# Designing a minibinder for MgrA

The target is the HTH-type transcriptional regulator MgrA from Pirellulaceae.

Target sequence: MSDTNHQSLADEIGKKNAFSSPQQEAYLNLARTYENLSTKFSHLFKQHGLSAPQYNALRILRGEGRPLQIYQIAERMITRQTDITRLIERLEKSDLIKRERCEEDRRVVWITLTPTARRKLKRLDGPLESLHSQQFQGLSKAELSQLNQLLFRARKPS

Starting binder sequence: KKLSKEELEELHRRAMESVDKMIENAANEEEKEFFEEEKKQMENLAKSGIPSHLRLALYSALELFMEYGVYGPEFEALKEALQ

Co-folded model of the target and the binder:
Amino acid sequence: MSDTNHQSLADEIGKKNAFSSPQQEAYLNLARTYENLSTKFSHLFKQHGLSAPQYNALRILRGEGRPLQIYQIAERMITRQTDITRLIERLEKSDLIKRERCEEDRRVVWITLTPTARRKLKRLDGPLESLHSQQFQGLSKAELSQLNQLLFRARKPS
Amino acid sequence: KKLSKEELEELHRRAMESVDKMIENAANEEEKEFFEEEKKQMENLAKSGIPSHLRLALYSALELFMEYGVYGPEFEALKEALQ
């Protein structure tokens, strides 16, 4: 069963009736595909004491290479965080970020990574690169490029 | 505001000298690369000249020194300045 000849989502889930629309089928395919691909990443993050949103926030801070405010981190997150402040508080309690209030403008609080966080990210870089290289084995580079384009168009507001 | 911008910059300079010694004495290539990256991050934080960014760089140095057992005049100066 794990190595079957399924040709569609309907086949995979044993659905007898047609999907109500191509939009429904696409939505469910996205959900299924994301679930299948994300499981190994979730396990890897958990082994390092992180959630996926925590990892995303830390990676944003490393990629910027300078202090950020909370809203700047939130803007760059892959997924919207309903409670970004709680996420930041948890990272601080784990000694993964440091915050410092700006003396010139008390409304501004700067956030940066700690050395502990940078070390944790470095340990994850190799394993994550390996996981990404194993994704989408059934697609060519051209097909993957097309998929990226289609996914972007699908979520672009018009 | 206990330390001036100039005092923070001088303390940062001293801290970077200690990090240079850590790089020189690193136990292996992986550790050396980590210290080099940490130095780069602290220098980037300090480039702005903004006191709060300088303090963030000094916090990173203090944590690095504690993690690797680097205790001396720079460590004590950092503790005092950041408390």

All structures and binding outcomes here were predicted by computation, and none was measured.

## Around the target's Trp110 and Glu100

The first step, S52A, left predicted affinity about level with that of the starting design, which remained the baseline. Ser52, on the binder's third helix, had hydrogen-bonded to the target's Trp110. Alanine gave up that bond and rested against the target's Glu100, so the hydroxyl appeared dispensable.

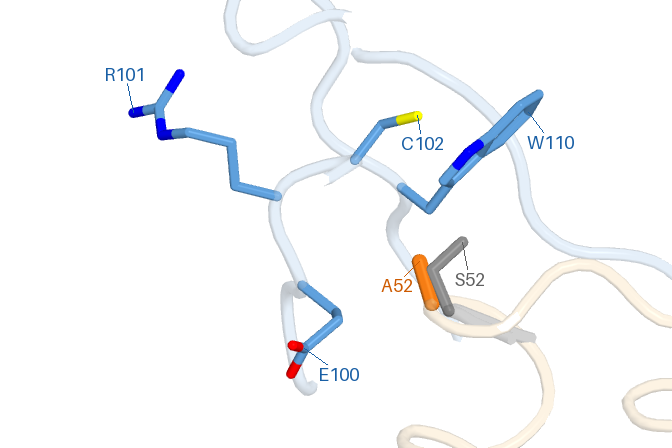
S52A near the target's Glu100 and Trp110, with the old side chain in gray, the new one in orange and target residues in blue. Here and below, any dashes link polar atoms that lie close in one sampled model; the text counts only contacts that most of the models share.

K1Y/L56N came out behind in the prediction and was dropped. The binder's Lys1 had no stable contact, whereas its Leu56 lay against the target's Pro67, Lys98, Glu100, Trp110 and Thr112. The variant could not be placed reliably on the target. A short, polar asparagine probably filled Leu56's site poorly, although the two edits were not separated.

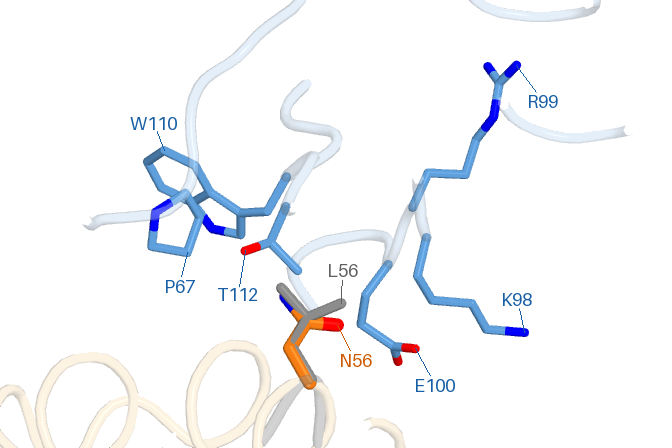
L56N, overlaid on the baseline pose, among the target's Pro67, Lys98, Glu100, Trp110 and Thr112.

## The target's Lys122, Glu100 and Lys98

E30A was predicted to be tolerated, with no real gain, and the baseline stood. Glu30, on the binder's second helix, had only grazed the target's Lys122, and alanine made no lasting contact. The binder's Phe34 also slipped off the target's Pro115, at no evident cost.

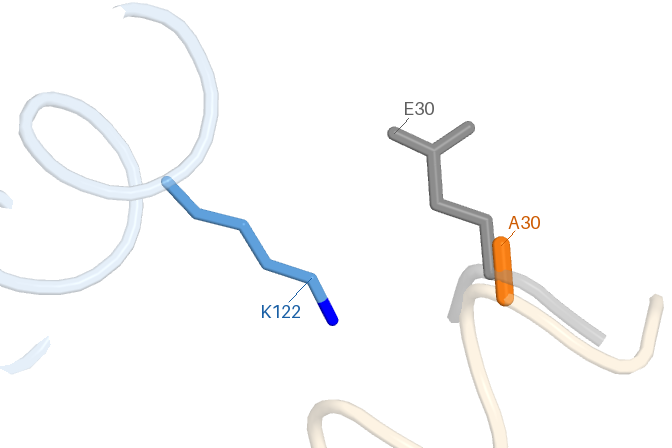
E30A beside the target's Lys122.

Predicted affinity fell with E30R/R55Q, which was set aside. The binder's Arg55 had lain along the target's Glu100 and formed a salt bridge that neutral glutamine could not reproduce. Arginine at binder position 30 may also have been repelled by the target's Lys122. With no dependable model of the complex, either explanation remained possible.

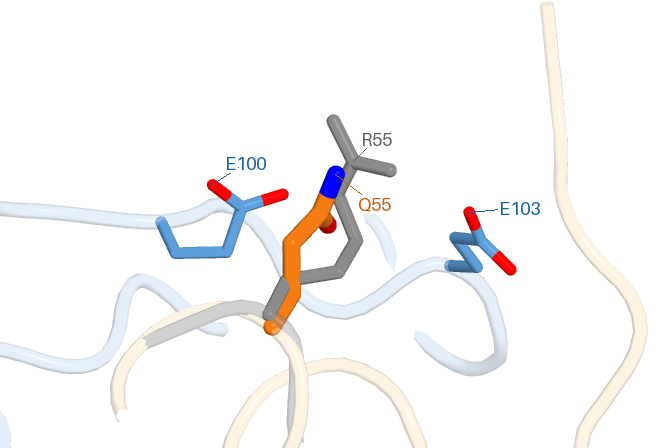
R55Q, superimposed on the baseline pose, near the target's Glu100 and Glu103.

K1S/Y59A made little difference to predicted binding and was not adopted. Binder position 1 stayed clear of the target, while alanine at 59 lost the tyrosine's contact with the target's Lys98. That ring therefore seemed to contribute little.

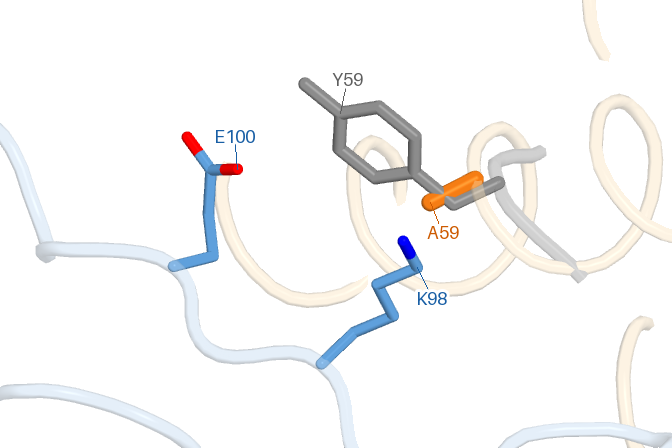
Y59A near the target's Lys98 and Glu100.

## The target's Pro67 and Pro115 surfaces

H53F was predicted to boost binding and became the baseline. The binder's His53 had sat against the target's Pro67 and Trp110, with a hydrogen bond to the latter. Phenylalanine kept both packing contacts without the bond. Proline and tryptophan offer largely nonpolar ring faces, which probably suited a hydrophobic ring better than a polar imidazole.

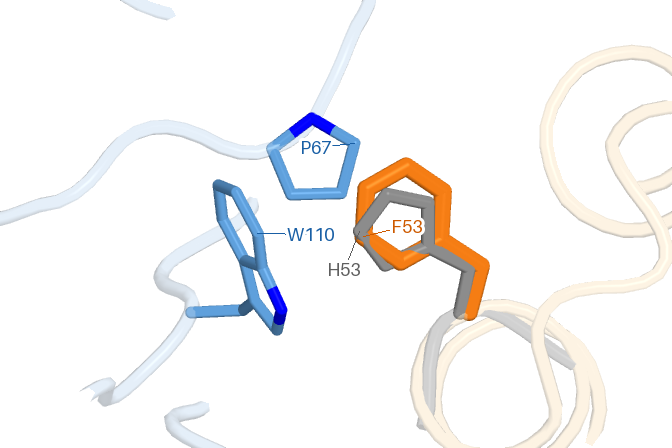
H53F against the target's Pro67 and Trp110.

With F34Y/S60E, predicted affinity was far lower, and the pair was discarded. The binder's Phe34 had touched the target's Pro115 and Arg119, and its Ser60 had also met Pro115. No trustworthy pose emerged. An added hydroxyl or a long, charged glutamate may have been hard to accommodate near the proline, but neither was tested alone.

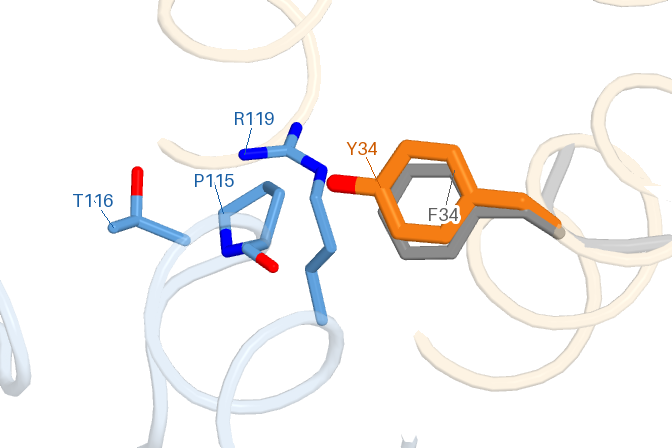
F34Y, laid onto the baseline pose, near the target's Pro115, Thr116 and Arg119.

R55V was predicted to be severely damaging and was not kept. The binder's Arg55 had supplied both packing and a salt bridge to the target's Glu100, and the valine variant had no convincing docked position. Valine lacks arginine's reach and charge and is less comfortable in a helix. This single edit showed that the position mattered in its own right.

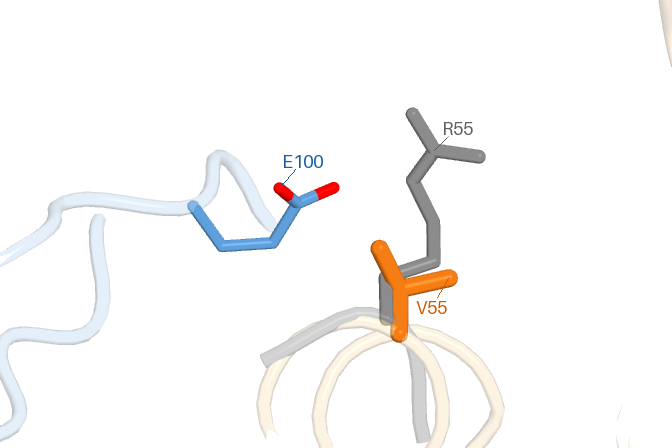
R55V opposite the target's Glu100.

F53I/Y59N came out far behind in the prediction, so the baseline held. The edits replaced the binder's rings facing the target's Pro67 and Trp110 at position 53 and Lys98 at position 59, and the resulting pose was uncertain. Since alanine had been tolerated at 59, the loss of the flat ring at 53 was the likelier cause, though asparagine could also have weakened the helix.

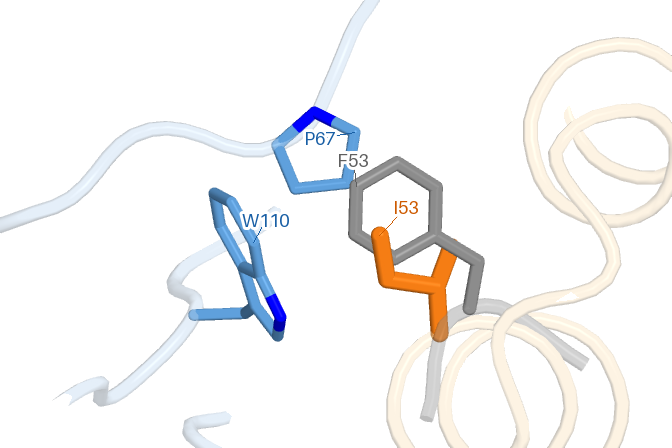
F53I beside the target's Pro67 and Trp110.

Predicted affinity rose with S60D/E67M, and both edits entered the baseline. The binder's Asp60 kept serine's contact with the target's Pro115 and added salt bridges to Lys98 and Arg118. The binder's Met67 traded glutamate's hydrogen bond to the target's Thr116 and salt bridge to Arg119 for packing against both residues and Pro115.

Elsewhere, the binder's Phe34 gained contact with the target's Arg118, and its Glu63 bonded to the backbone of the target's Thr116. The binder's Lys2 and Leu56 lost packing against the target's Glu103 and Thr112, respectively. The benefit could have come from charge pairing, added nonpolar contact or both.

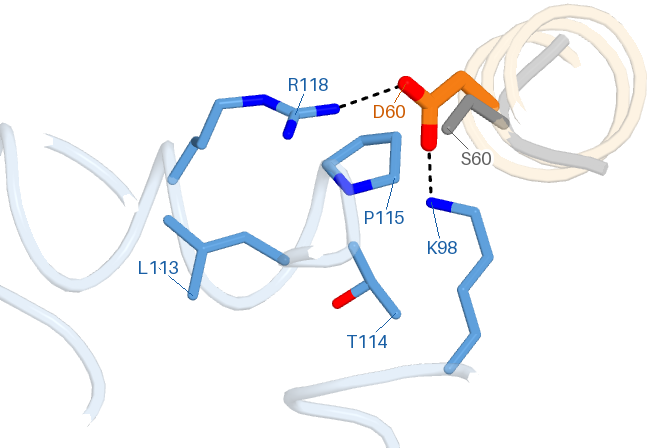
S60D among the target's Lys98, Pro115 and Arg118.

## The target's Glu103 loop and Pro115–Lys122 helix

K2L/L64F was predicted to diminish binding sharply and was abandoned. The binder's Lys2 had formed a salt bridge with the target's Glu103, which leucine merely brushed. Phenylalanine at binder position 64 made fuller contact with the target's Pro115 than leucine had. However, the binder's Glu33 and Asp60 lost their bridges to the target's Lys122 and Lys98, respectively. The extra packing apparently could not offset these losses.

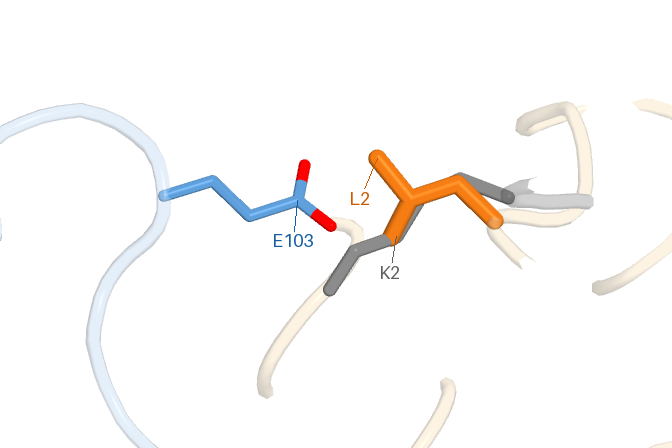
K2L next to the target's Glu103.

Predicted affinity also fell steeply with E33Y/F34Q, leaving the baseline unchanged. Tyrosine at binder position 33 scarcely reached the target's Lys122, where glutamate had made a salt bridge. The binder's Phe34 had covered the target's Pro115, Arg118 and Arg119, but glutamine retained only Arg119. The binder's Glu37 and Asp60 lost their bridges to the target's Lys122 and Lys98, and its Glu38 no longer packed against the target's Arg118. The pair seemed to loosen the second helix's hold on this basic surface.

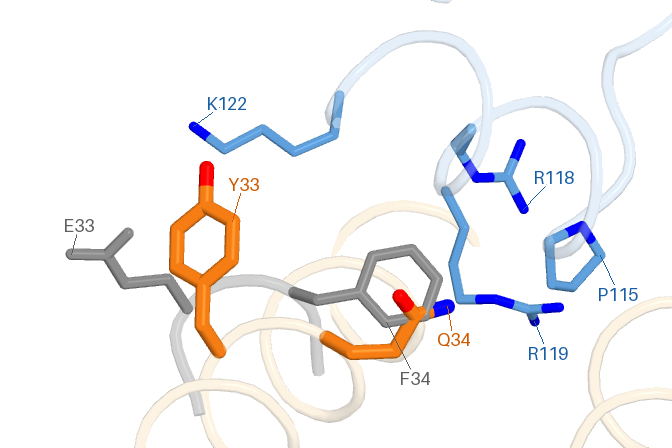
E33Y/F34Q facing the target's Pro115, Arg118, Arg119 and Lys122.

E38F was predicted to be highly damaging and went no further. The binder's Glu38 had packed against the target's Pro115 and Arg118 and paired with the arginine's charge. Phenylalanine touched only Pro115. The binder's Asp60 also lost its bridge to Arg118, and its Arg55 stopped packing against the target's Glu100. Leaving Arg118 without either acidic partner was a plausible source of the penalty.

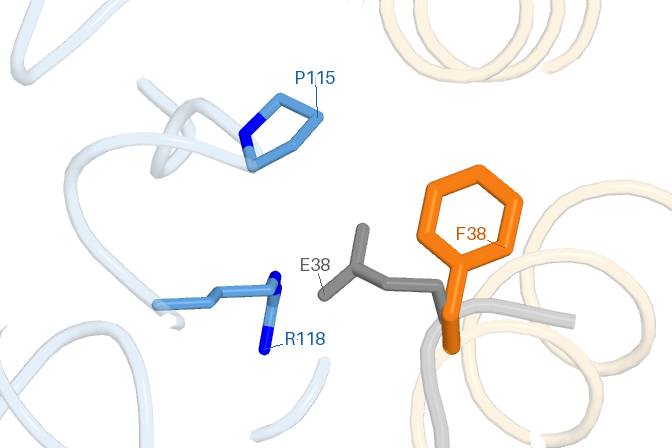
E38F near the target's Pro115 and Arg118.

E38D/R55K finished well behind the baseline in the prediction and was rejected. Both binder edits preserved charge, yet no reliable pose was found. Aspartate is shorter than glutamate and may have fallen short of the target's Arg118, while lysine lacks the broad guanidinium group that had met the target's Glu100. At one or both sites, charge alone appeared insufficient.

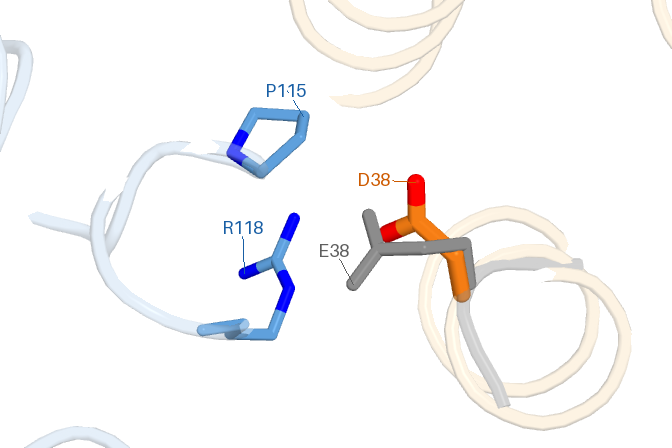
E38D, placed on the baseline pose, near the target's Pro115 and Arg118.

## Between the target's strands and helix

E63Y was predicted to be roughly neutral and was not carried forward. The binder's Glu63 had touched the target's Pro115 and hydrogen-bonded to Thr116 and its backbone, but sat near the like-charged Asp95. Tyrosine exchanged the bonds and the repulsion for packing against the target's Asp95, Lys98, Thr114 and Pro115. The binder's Leu64 gained contact with Pro115, while its Glu33 lost the bridge to the target's Lys122 and its Phe34 left the target's Arg118. Gains and losses seemed to cancel.

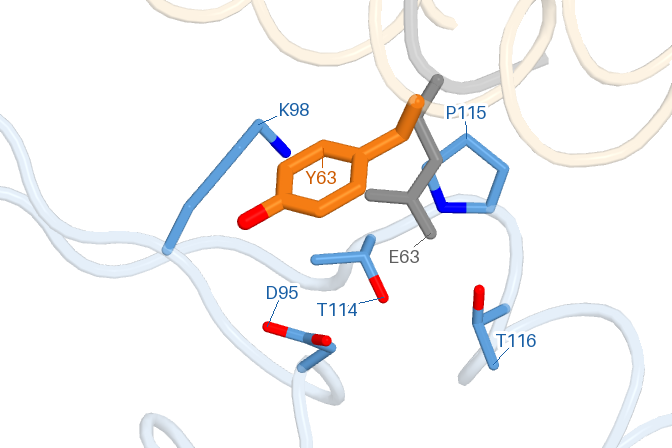
E63Y among the target's Asp95, Lys98, Thr114, Pro115 and Thr116.

L56F was predicted to be advantageous and joined the baseline. In the preceding model, the binder's Leu56 had touched the target's Pro67, Lys98 and Glu100. Phenylalanine kept these and also reached Arg99, Trp110 and Thr112. The larger ring probably covered the strand surface more completely, outweighing the loss of packing between the binder's Arg55 and the target's Glu100 and of the bridge from the binder's Asp60 to the target's Lys98.

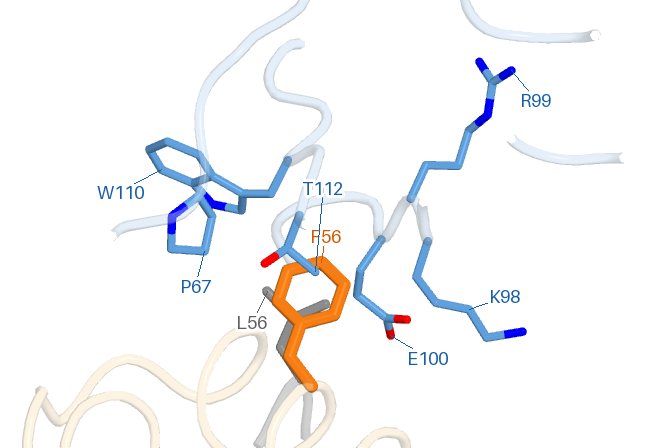
L56F among the target's Pro67, Lys98, Arg99, Glu100, Trp110 and Thr112.

Q41I/D60A came out ahead in the prediction and became the baseline. Isoleucine at binder position 41 lay against the target's Arg118, as glutamine had. Alanine at 60 kept contact with the target's Pro115 but surrendered the salt bridge to Arg118, and the binder's Arg55 regained its packing against the target's Glu100. The contacts did not clearly explain the gain. Isoleucine may have suited the arginine's hydrocarbon stem, or alanine may have avoided burying a charge. Either way, Asp60 was not essential.

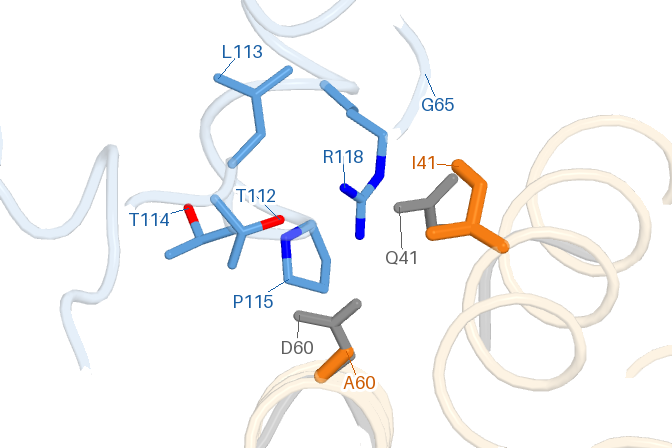
Q41I/D60A near the target's Pro115 and Arg118.

## The assembled interface

That variant was the best overall, with a confidently modelled interface and much higher predicted affinity than the start. It carried Q41I, H53F, L56F, S60A (by way of aspartate) and E67M.

Final binder sequence: KKLSKEELEELHRRAMESVDKMIENAANEEEKEFFEEEKKIMENLAKSGIPSFLRFALYAALELFMMYGVYGPEFEALKEALQ

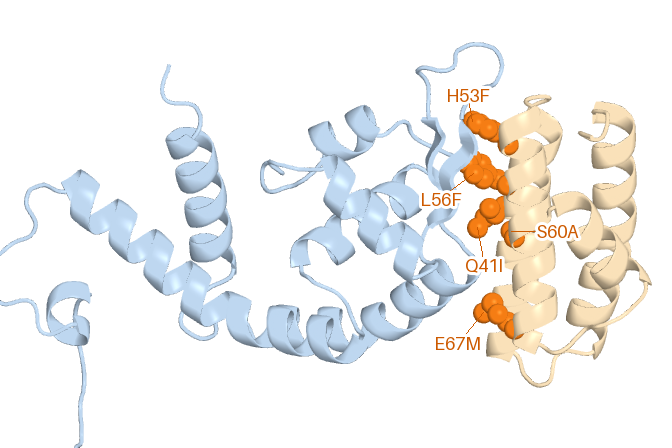
The final complex, with the target in pale blue, the binder in pale orange and side chains that differ from the start as orange spheres.

The predictions favored aromatic coverage of the target's strands and neighboring loop: the binder's Phe53 against Pro67 and Trp110, and its Phe56 across the surface from Lys98 to Thr112. Each improved predicted binding as a single edit. Around the target's Pro115, Arg118 and Arg119, they favored the binder's nonpolar Phe34, Ile41, Met67 and small Ala60, although the evidence for these came from paired edits.

Two charged binder residues had the clearest support: Glu38 facing the target's Arg118, and Arg55 facing its Glu100. The binder's Lys2 paired with the target's Glu103, and its Glu33 and Glu37 with Lys122, but their individual value was less certain. Binder positions 30, 52, 59 and 63 accepted some change.

The predictions argued against replacing Glu38 or Arg55, even with like-charged substitutes when both were changed together. More tentatively, they disfavored polar side chains at binder positions 34 and 56, isoleucine at 53, and glutamate at 60 or added bulk at 64 beside the target's Pro115.